# Substitutions in a minibinder against 2-amino-4-hydroxy-6-hydroxymethyldihydropteridine diphosphokinase

The target is 2-amino-4-hydroxy-6-hydroxymethyldihydropteridine diphosphokinase.

Target sequence: MAKNKVYLSLGSNIGKREEYIQKAIEAIEKTEGIEVLKKSGLYETTPVGYLEQDLFLNAVIKIETNFSAREILKIINKIEAELDRKREIRWGPRTIDIDILIFSDKKINEPDLIVPHKEILNRLFVLVPLFEIYDGEYFDKEEIAEKINELVKAGDQKIEKI

Starting binder: QRSEEEEKELAREVERMIEYASERAKRSKNSSNYRALIILAEQLLEDGDYRPALIFLRTLRSMLQ

Predicted structure:
């Protein structure tokens, strides 16, 4: 029985950003029934005209699992909640955001679960780390490359590999 | 054999374009996006994925003129 190949986006913009991303990946790796197959590098991104205090660090990972997309969503929500309880700032935005980007070759459109992620083709901070590790079938690699080019040409998003 | 020659020629083209983009990007004030694309193209060259690499590199050539 073939396991699902899933791409997850991880982002953090407050506090110890790299540490939160690493802790989230470790929590995913420790989950019985999930194997992490690939990890992208870390990328920092800024919107045009914004200062460094709103900078995100982003990464993408590829996992293999027999879990459904709904089950994966529950797992990542639990991890986000656990890392939020350990954050140094009690009030404010989350320390870590984990999103399902792609779930095998499936298209899912439910109220709180849209896969592929609806913003996947619009964000350099998703597409670049995704492209670094991408070997799936939902999108062609050339299609992703063309979308990256479109966003770079538009010039309103900035990305840097750390 | 014929396919092997075609792959070698594509690899050389990608290598030449990476060198060009790398040299020009050193002079660019807005180089982080360009550097990210060059890094991706280098990985693609290593993996033998020349078409996506050329997609990035042709755009870089246009933008770096």
């Amino acid at each position: 029985m073939a396991k699902n190949k899933v791409y997850l986006s991880l982002g953090s913009n407050i506090g110890k950003r790299e540490e939160y991303i690493q802790k989230a990946i470790e929590a995913i790796e420790k989950t019985e029934g999930i194997e992490v197959l690939k990890k992208s590098g870390l990328y920092e991104t800024t919107p045009v005209g914004y200062l460094e205090q709103d900078l995100f660090l982003n990464a993408v990972i590829k996992i293999e699992t027999n879990f459904s997309a709904r089950e994966i969503l529950k797992i990542i929500n639990k991890i986000e909640a656990e890392l939020d309880r350990k954050r140094e700032i009690r009030w404010g935005p989350r320390t870590i955001d984990i999103d399902i980007l792609i779930f095998s070759d499936k298209k899912i459109n439910e109220p709180d679960l849209i896969v592929p992620h609806k913003e996947i083709l619009n964000r350099l901070f998703v597409l670049v780390p995704l492209f670094e590790i991408y070997d799936g079938e939902y999108f062609d690699k050339e299609e992703i490359a063309e979308k990256i080019n479109e966003l770079v040409k538009a010039g309103d998003q900035k990305i840097e590999k750390i | 054999q014929r396919s092997e020659e075609e792959e070698k020629e594509l690899a050389r083209e990608v290598e030449r374009m990476i060198e060009y983009a790398s040299e020009r990007a050193k002079r660019s004030k807005n180089s982080s996006n360009y550097r990210a694309l060059i890094i991706l193209a280098e990985q693609l060259l290593e993996d033998g994925d020349y078409r996506p690499a050329l997609i990035f590199l042709r755009t870089l050539r246009s933008m770096l003129q």

Every structure and outcome here comes from computation, and none has been measured.

1. The first variant changes the binder's Glu4 to Pro, Gln43 to Asn and Thr59 to Phe. Glu4 has no lasting target contact, Gln43 hydrogen-bonds to the backbone of target Glu132, and Thr59 bonds to target Asn149 while touching Lys153. Computed binding goes down sharply against the starting design. The variant cannot be placed reliably on the target, so the cause is unclear.

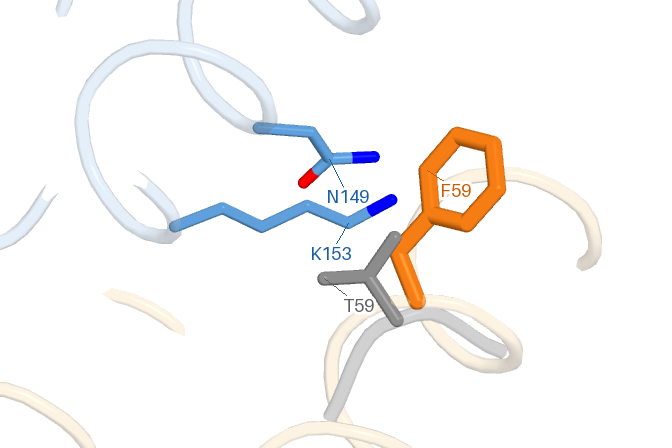
Thr59 to Phe, overlaid on the earlier pose, with the old side chain gray, the new one orange, and target Asn149 and Lys153 blue. Dashes in these pictures mark polar contacts in a single prediction; the text goes by what most predictions agree on, which may be fewer bonds.

2. Again from the starting design, Gln43 goes to Asn, Arg51 to Ile and Phe56 to Leu. On the target, Gln43 meets Glu132, Arg51 meets Glu142, and Phe56 covers Phe131, Ala145 and Ile148. This variant ranks far worse. Asn43 only grazes target Lys161, Ile51 loses contact, and Leu56 keeps Phe131 alone. Shortening all three side chains together probably leaves too little packing.

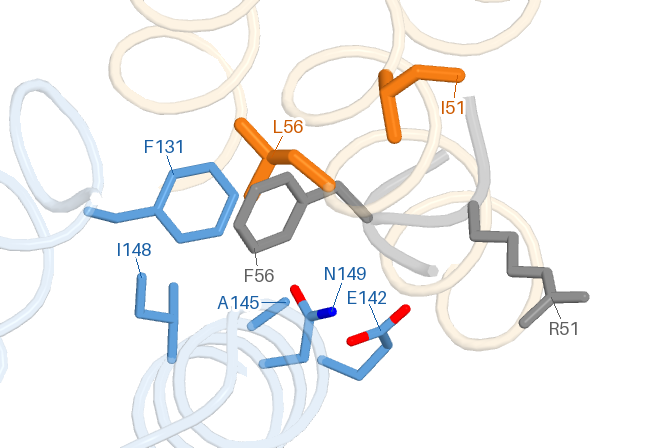
Phe56 to Leu and Arg51 to Ile, with target Phe131, Glu142, Ala145 and Ile148.

3. Next come Asn33 to Gln, Ile39 to Asp and Thr59 to Val. Asn33 bonds to the target backbone at Gln157 and Ile159, Ile39 rests on target Lys161, and Thr59 bonds to target Asn149. The predicted effect is strongly negative, and no dependable complex emerges. Valine lacks threonine's hydroxyl and aspartate replaces a hydrophobic contact with a charge, either of which could contribute.

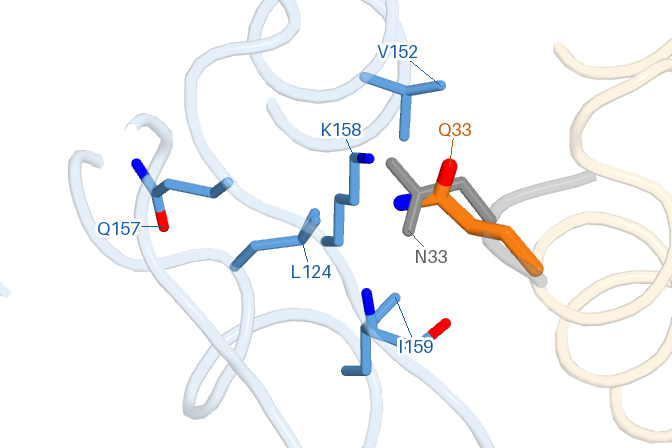
Asn33 to Gln, with target Val152, Gln157, Lys158 and Ile159.

4. This variant takes Leu37 to Met, Pro52 to Tyr and Ile55 to Arg. Leu37 touches target Val152, Pro52 touches target Glu142, and Ile55 spans target Glu142, Ala145 and Glu146. The modelled interaction gets much weaker, and the binder's placement is uncertain. Larger side chains on its third helix may crowd the facing target helix.

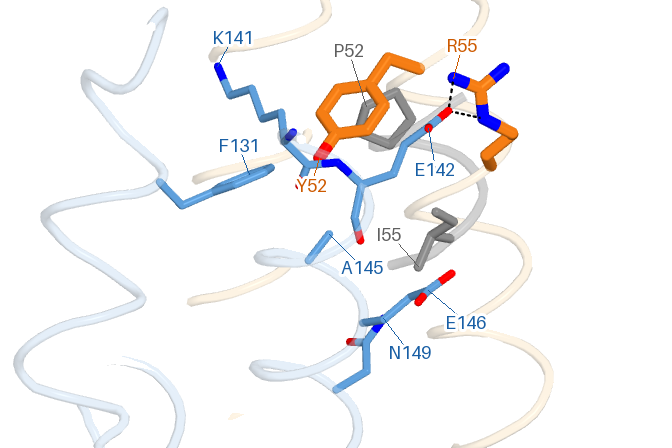
Ile55 to Arg and Pro52 to Tyr, with target Phe131, Glu142, Ala145 and Glu146.

5. The substitutions are Leu40 to Ile, Gln43 to Glu and Ile55 to Ala. Leu40 lies on target Phe131 and Glu132, Gln43 also meets Glu132, and Ile55 covers the area around target Ala145. The variant is predicted to bind far more weakly, with no trustworthy arrangement to inspect. Repulsion from Glu132 and lost packing at binder position 55 are both plausible.

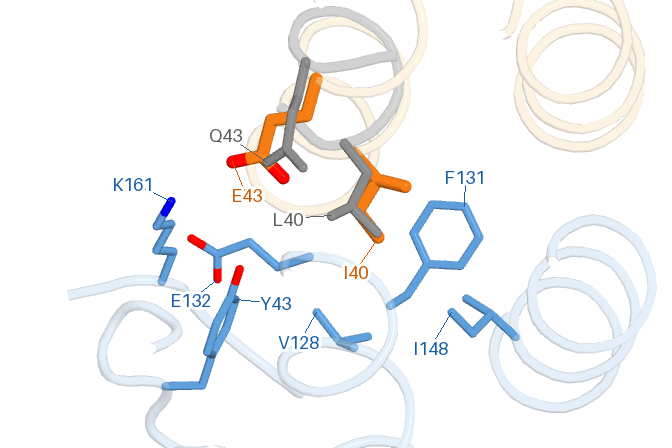
Leu40 to Ile and Gln43 to Glu, overlaid on the earlier pose, with target Val128, Phe131 and Glu132.

6. Here Ser32 goes to Tyr, Asn33 to Tyr and Ile55 to Met. Ser32 and Asn33, in the binder's second helix, bond to a target strand at Ile159, while Ile55 lies against target Ala145. Computed binding drops steeply. The model finds no convincing fit, perhaps because two rings cannot approach the strand as small polar side chains do.

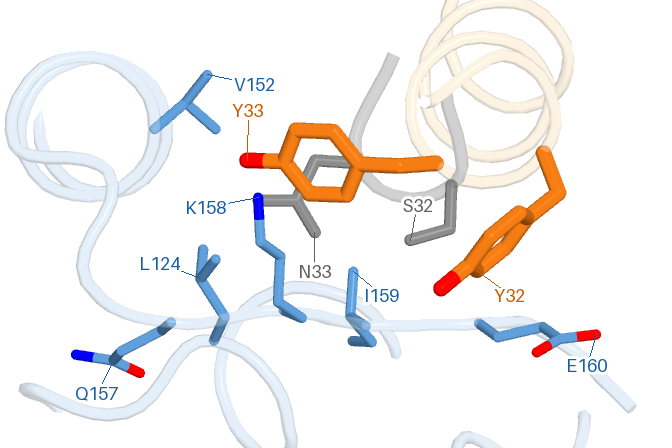
Asn33 to Tyr and Ser32 to Tyr, with target Gln157, Lys158, Ile159 and Glu160.

7. This variant combines Ala36 to Val, Leu44 to Ala and Phe56 to Leu. Ala36 just brushes target Ile159, and Leu44 and Phe56 both contact target Phe131. It ranks better and becomes the current lead, carrying all three substitutions forward. Val36 reaches target Tyr43, Val128, Ile159 and Glu160, while Ala44 and Leu56 keep their predecessors' partners. Binder Leu40 gains target Val128, and binder Pro52 gains Phe131. Adding bulk at 36 while trimming it around Phe131 may seat the helices better. Leu56 also appears in variant 2, so its value may depend on its neighbours.

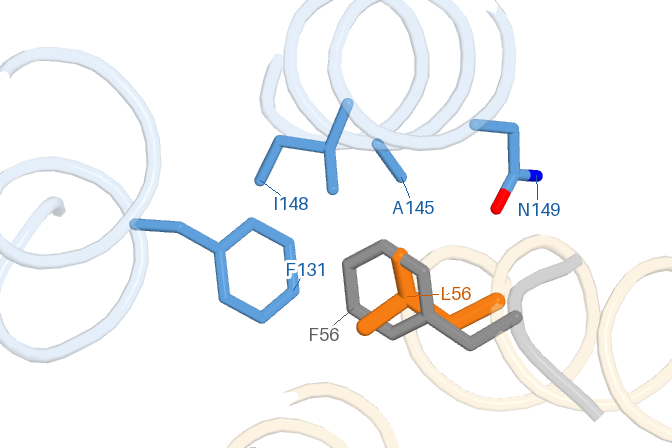
Phe56 to Leu, with target Phe131, Ala145, Ile148 and Asn149.

8. Now Gln1 goes to Asn, Thr59 to Phe and Met63 to Gln. Gln1 has no regular partner, Thr59 bonds to target Asn149, and Met63 touches target Val152. Computed binding goes up, and all three substitutions enter the current lead. Phe59 gives up the hydrogen bond but covers target Asn149, Val152 and Lys153, while Asn1 and Gln63 make no steady contact. The ring plausibly takes over Val152 from the methionine, though its effect is not isolated, and it does not rescue variant 1.

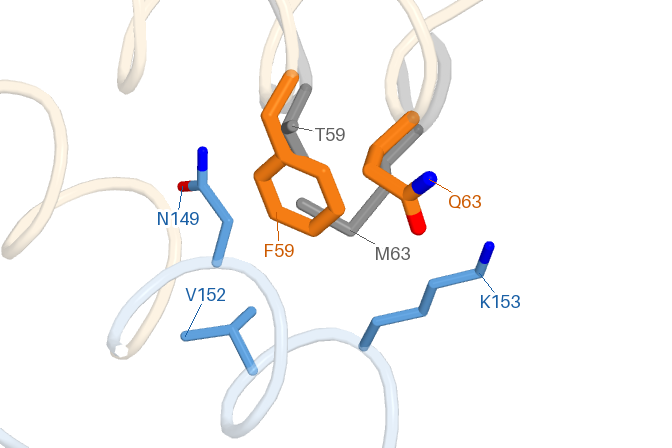
Thr59 to Phe and Met63 to Gln, with target Asn149, Val152 and Lys153.

9. The next set is Ser32 to Ala, Asn33 to Gln and Glu42 to Ile. Ser32 and Asn33 bond to the target strand, and Glu42 has no steady partner. Predicted binding is essentially unchanged, so the current lead stays. Ala32 touches target Glu160, and Gln33 keeps the bond to target Ile159 while resting on Val152 and Lys158. New packing may offset the lost hydrogen bonds.

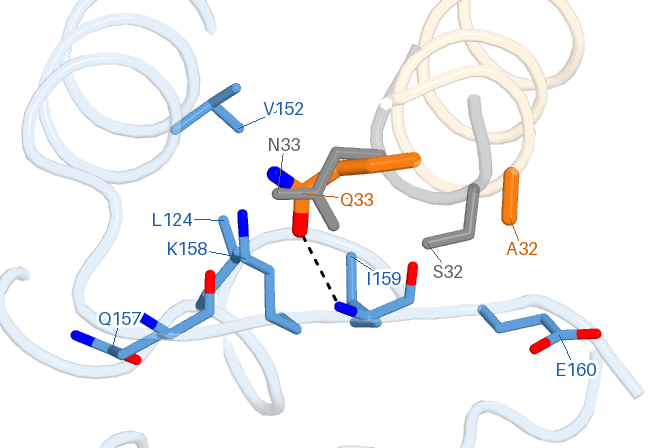
Asn33 to Gln and Ser32 to Ala, with target Val152, Lys158, Ile159 and Glu160.

10. Leu40 to Met comes with Pro52 to Glu and Phe59 to Gly. Leu40 contacts target Val128, Phe131 and Glu132, Pro52 sits against target Phe131, Lys141 and Glu142, and Phe59 covers the target's Val152 patch. The modelled interaction weakens greatly. Met40 still packs, but Glu52 puts a negative charge beside Glu142, and Gly59 hardly reaches target Asn149. Repulsion and the missing ring are the likely costs.

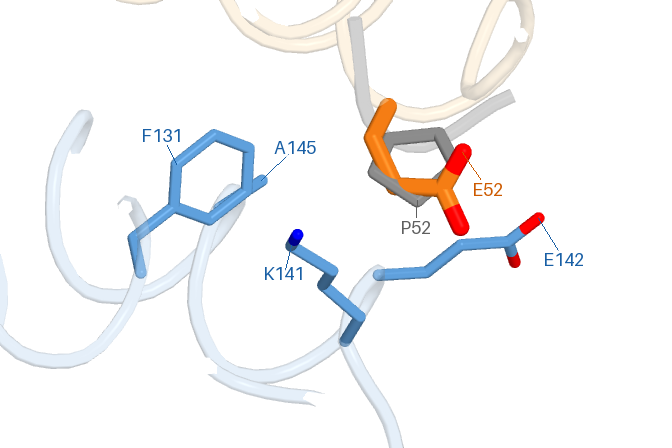
Pro52 to Glu, with target Phe131, Lys141, Glu142 and Ala145.

11. This variant changes Ser32 to Gly, Leu40 to Phe and Ala44 to Ser. Ser32 bonds to target Ile159, and the other two touch target Phe131. The predicted effect is negative. Phe40 adds target Tyr43, but Gly32 and Ser44 only skim their partners, and binder Asp49 loses its salt bridge to target Lys141. The larger ring may shift the binder enough to loosen contacts elsewhere.

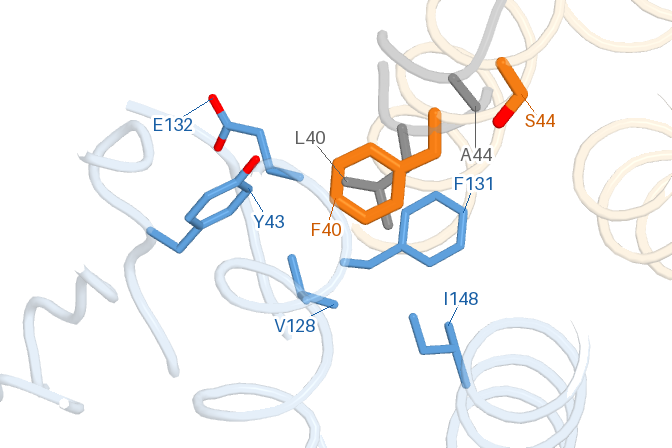
Leu40 to Phe and Ala44 to Ser, with target Tyr43, Val128, Phe131 and Glu132.

12. Here the substitutions are Ser32 to Trp, Asn33 to Tyr and Ile55 to His. The first two residues bond to the target strand, and Ile55 spans target Glu142, Ala145 and Glu146. The variant is predicted to bind more weakly. Trp32 and Tyr33 touch target Lys158 and Val152, respectively, without the backbone bonds, and His55 packs against Ala145 alone. The new ring contacts apparently do not repay those losses.

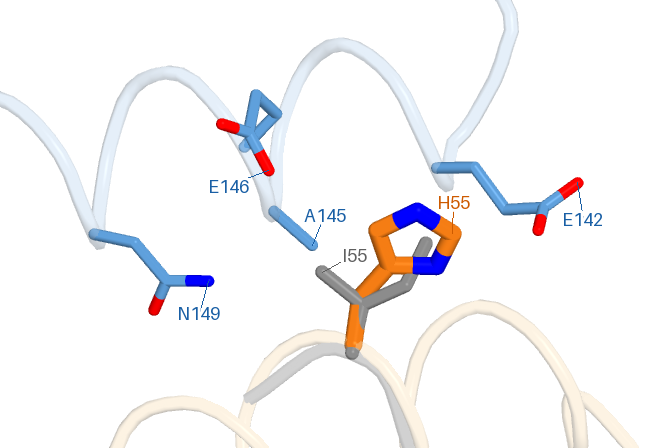
Ile55 to His, with target Glu142, Ala145, Glu146 and Asn149.

13. On the third helix, Pro52 goes to Lys, Ile55 to Arg and Phe59 to Tyr. The original residues follow the target helix from Lys141 to Lys153. This variant ranks much worse. Lys52 bonds to the target backbone at Phe131 and Glu132, Arg55 forms a salt bridge with target Glu142, and Tyr59 bonds to Glu142 too. Binder Leu40, however, leaves target Val128 and Phe131, suggesting that the polar contacts come at the expense of hydrophobic packing.

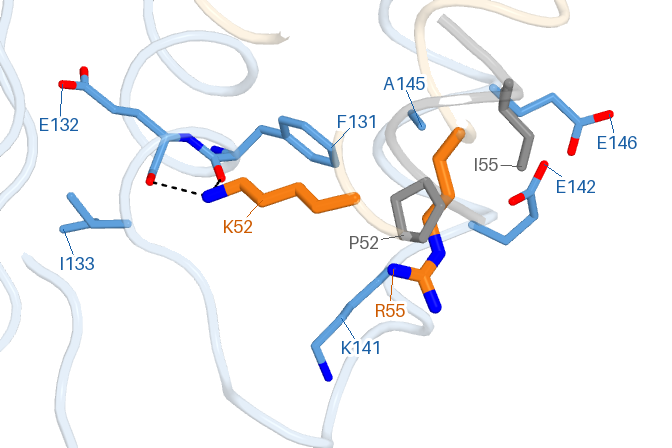
Ile55 to Arg and Pro52 to Lys, with target Phe131, Glu132, Lys141 and Glu142.

14. Next are Tyr34 to Phe, Ile39 to Pro and Phe59 to Ile. Tyr34 and Phe59 share target Val152, and Ile39 rests on target Lys161. Computed binding falls a long way. Ile59 keeps the ring's partners, whereas Phe34 and Pro39 lose contact. Proline lacks the backbone NH that a helix uses for hydrogen bonding, so distortion of the second helix is a reasonable suspect.

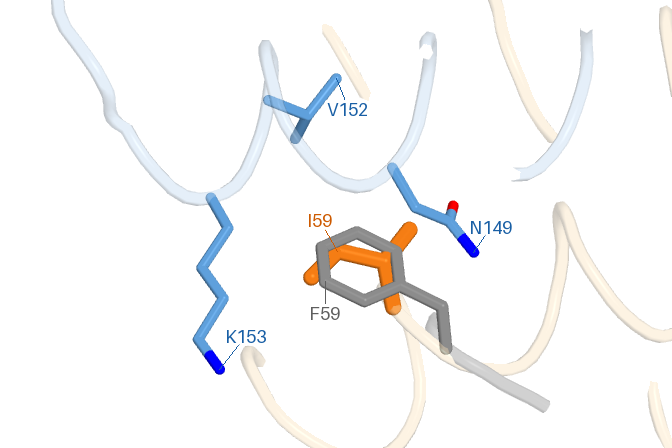
Phe59 to Ile, with target Asn149, Val152 and Lys153.

15. This variant takes Leu40 to Trp, Leu56 to Pro and Phe59 to Tyr. Both leucines contact target Phe131, and Phe59 lies over target Val152. The predicted effect is large and negative, leaving the bound arrangement unresolved. An oversized ring at 40 or a proline within the third helix could spoil the fit.

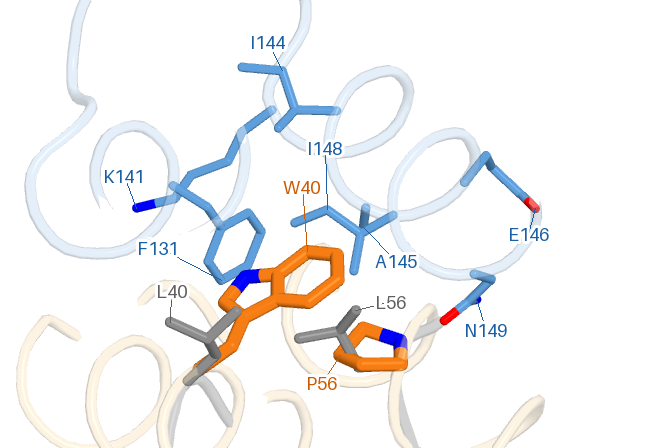
Leu40 to Trp and Leu56 to Pro, overlaid on the earlier pose, with target Phe131, Ala145 and Ile148.

16. Arg2 to Pro accompanies Gln43 to Asn and Arg51 to Ile. Arg2 has no steady contact, Gln43 now only grazes target Glu132, and Arg51 leans on target Glu142. The variant ranks about level with the current lead and is not kept. Asn43 and Ile51 make the same contacts as their predecessors. Both also occur in variant 2, but this background seems to tolerate them.

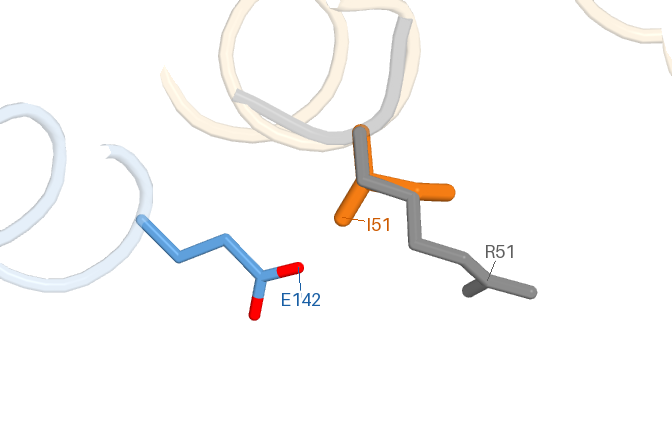
Arg51 to Ile, with target Glu142.

17. Now Tyr34 goes to Ser, Ala44 to Val and Pro52 to Thr. Tyr34 touches target Val152, Ala44 touches target Phe131, and Pro52 meets target Phe131, Lys141 and Glu142. The modelled interaction becomes far weaker. Ser34 loses contact, Val44 and Thr52 touch only Phe131, and binder Asp49 trades its salt bridge for a place near the like-charged Glu142. Branched side chains beside Phe131 may push this region out of alignment.

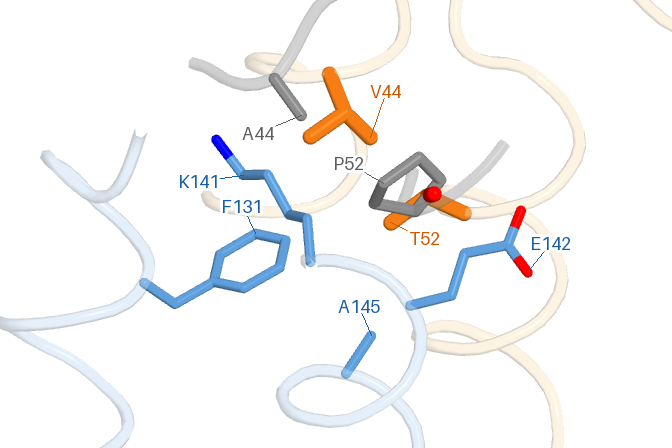
Pro52 to Thr and Ala44 to Val, with target Phe131, Lys141, Glu142 and Ala145.

18. The substitutions are Asn33 to Gln, Asp49 to Glu and Phe59 to Val. Asn33 bonds to target Gln157 and Ile159, Asp49 pairs with target Lys141, and Phe59 covers target Asn149, Val152 and Lys153. Computed binding goes down. Glu49 preserves the salt bridge and Gln33 the Ile159 bond, but Val59 reaches only Asn149, and binder Ser32 loses its strand bond. Since variant 9 tolerates Gln33, reduced coverage at 59 is the likelier cause.

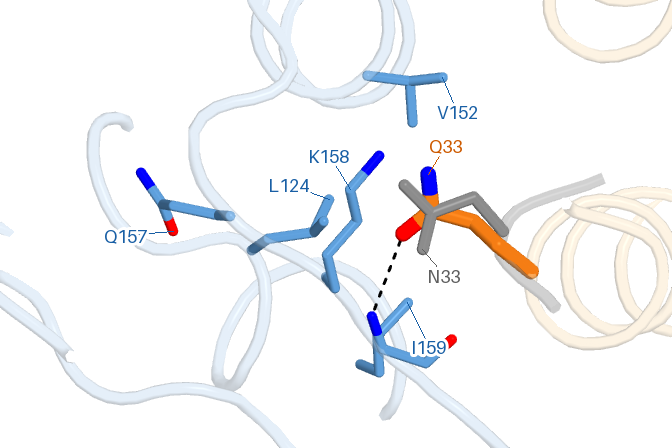
Asn33 to Gln, with target Val152, Gln157, Lys158 and Ile159.

The best design overall is variant 8, which ranks far better than the start. It carries Gln1 to Asn, Ala36 to Val, Leu44 to Ala, Phe56 to Leu, Thr59 to Phe and Met63 to Gln, and its interface is predicted with confidence.

Final binder: NRSEEEEKELAREVERMIEYASERAKRSKNSSNYRVLIILAEQALEDGDYRPALILLRFLRSQLQ

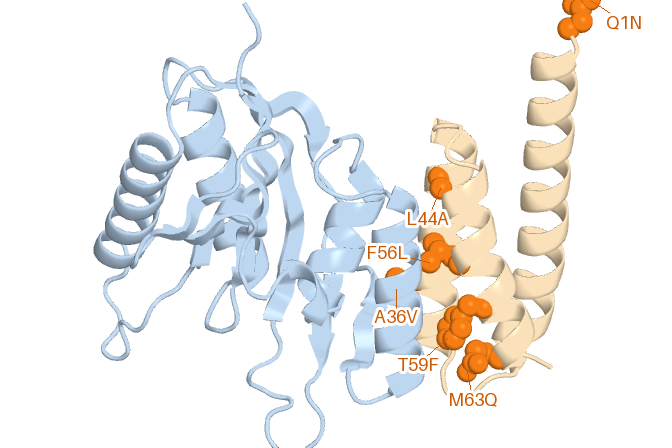
The final complex, with the target pale blue, the binder pale orange, and side chains that differ from the start as orange spheres.

The predictions favor a binder with a closely sized hydrophobic face across two helices. Binder Val36 and Leu40 cover the target around Val128, while binder Leu40, Ala44, Pro52 and Leu56 surround target Phe131. Along the target helix, the favored design puts an aliphatic Ile55 against Ala145 and a broad Phe59 over Asn149, Val152 and Lys153. Binder Tyr34 and Ile39 add packing on target Val152 and Lys161.

The favored polar contacts are backbone hydrogen bonds from the binder's small Ser32 and Asn33 to the target strand around Ile159, and a salt bridge from an acidic residue at binder position 49 to target Lys141. Binder positions 43 and 51 look more forgiving once the packing is in place.

The predictions argue against paired aromatics at binder positions 32 and 33, large rings at 40, charges at 52 or 55, small residues at 59, and prolines at 39 or 56, although Pro52 appears worth keeping. Every variant changes several residues at once, so these preferences are inferred from combinations.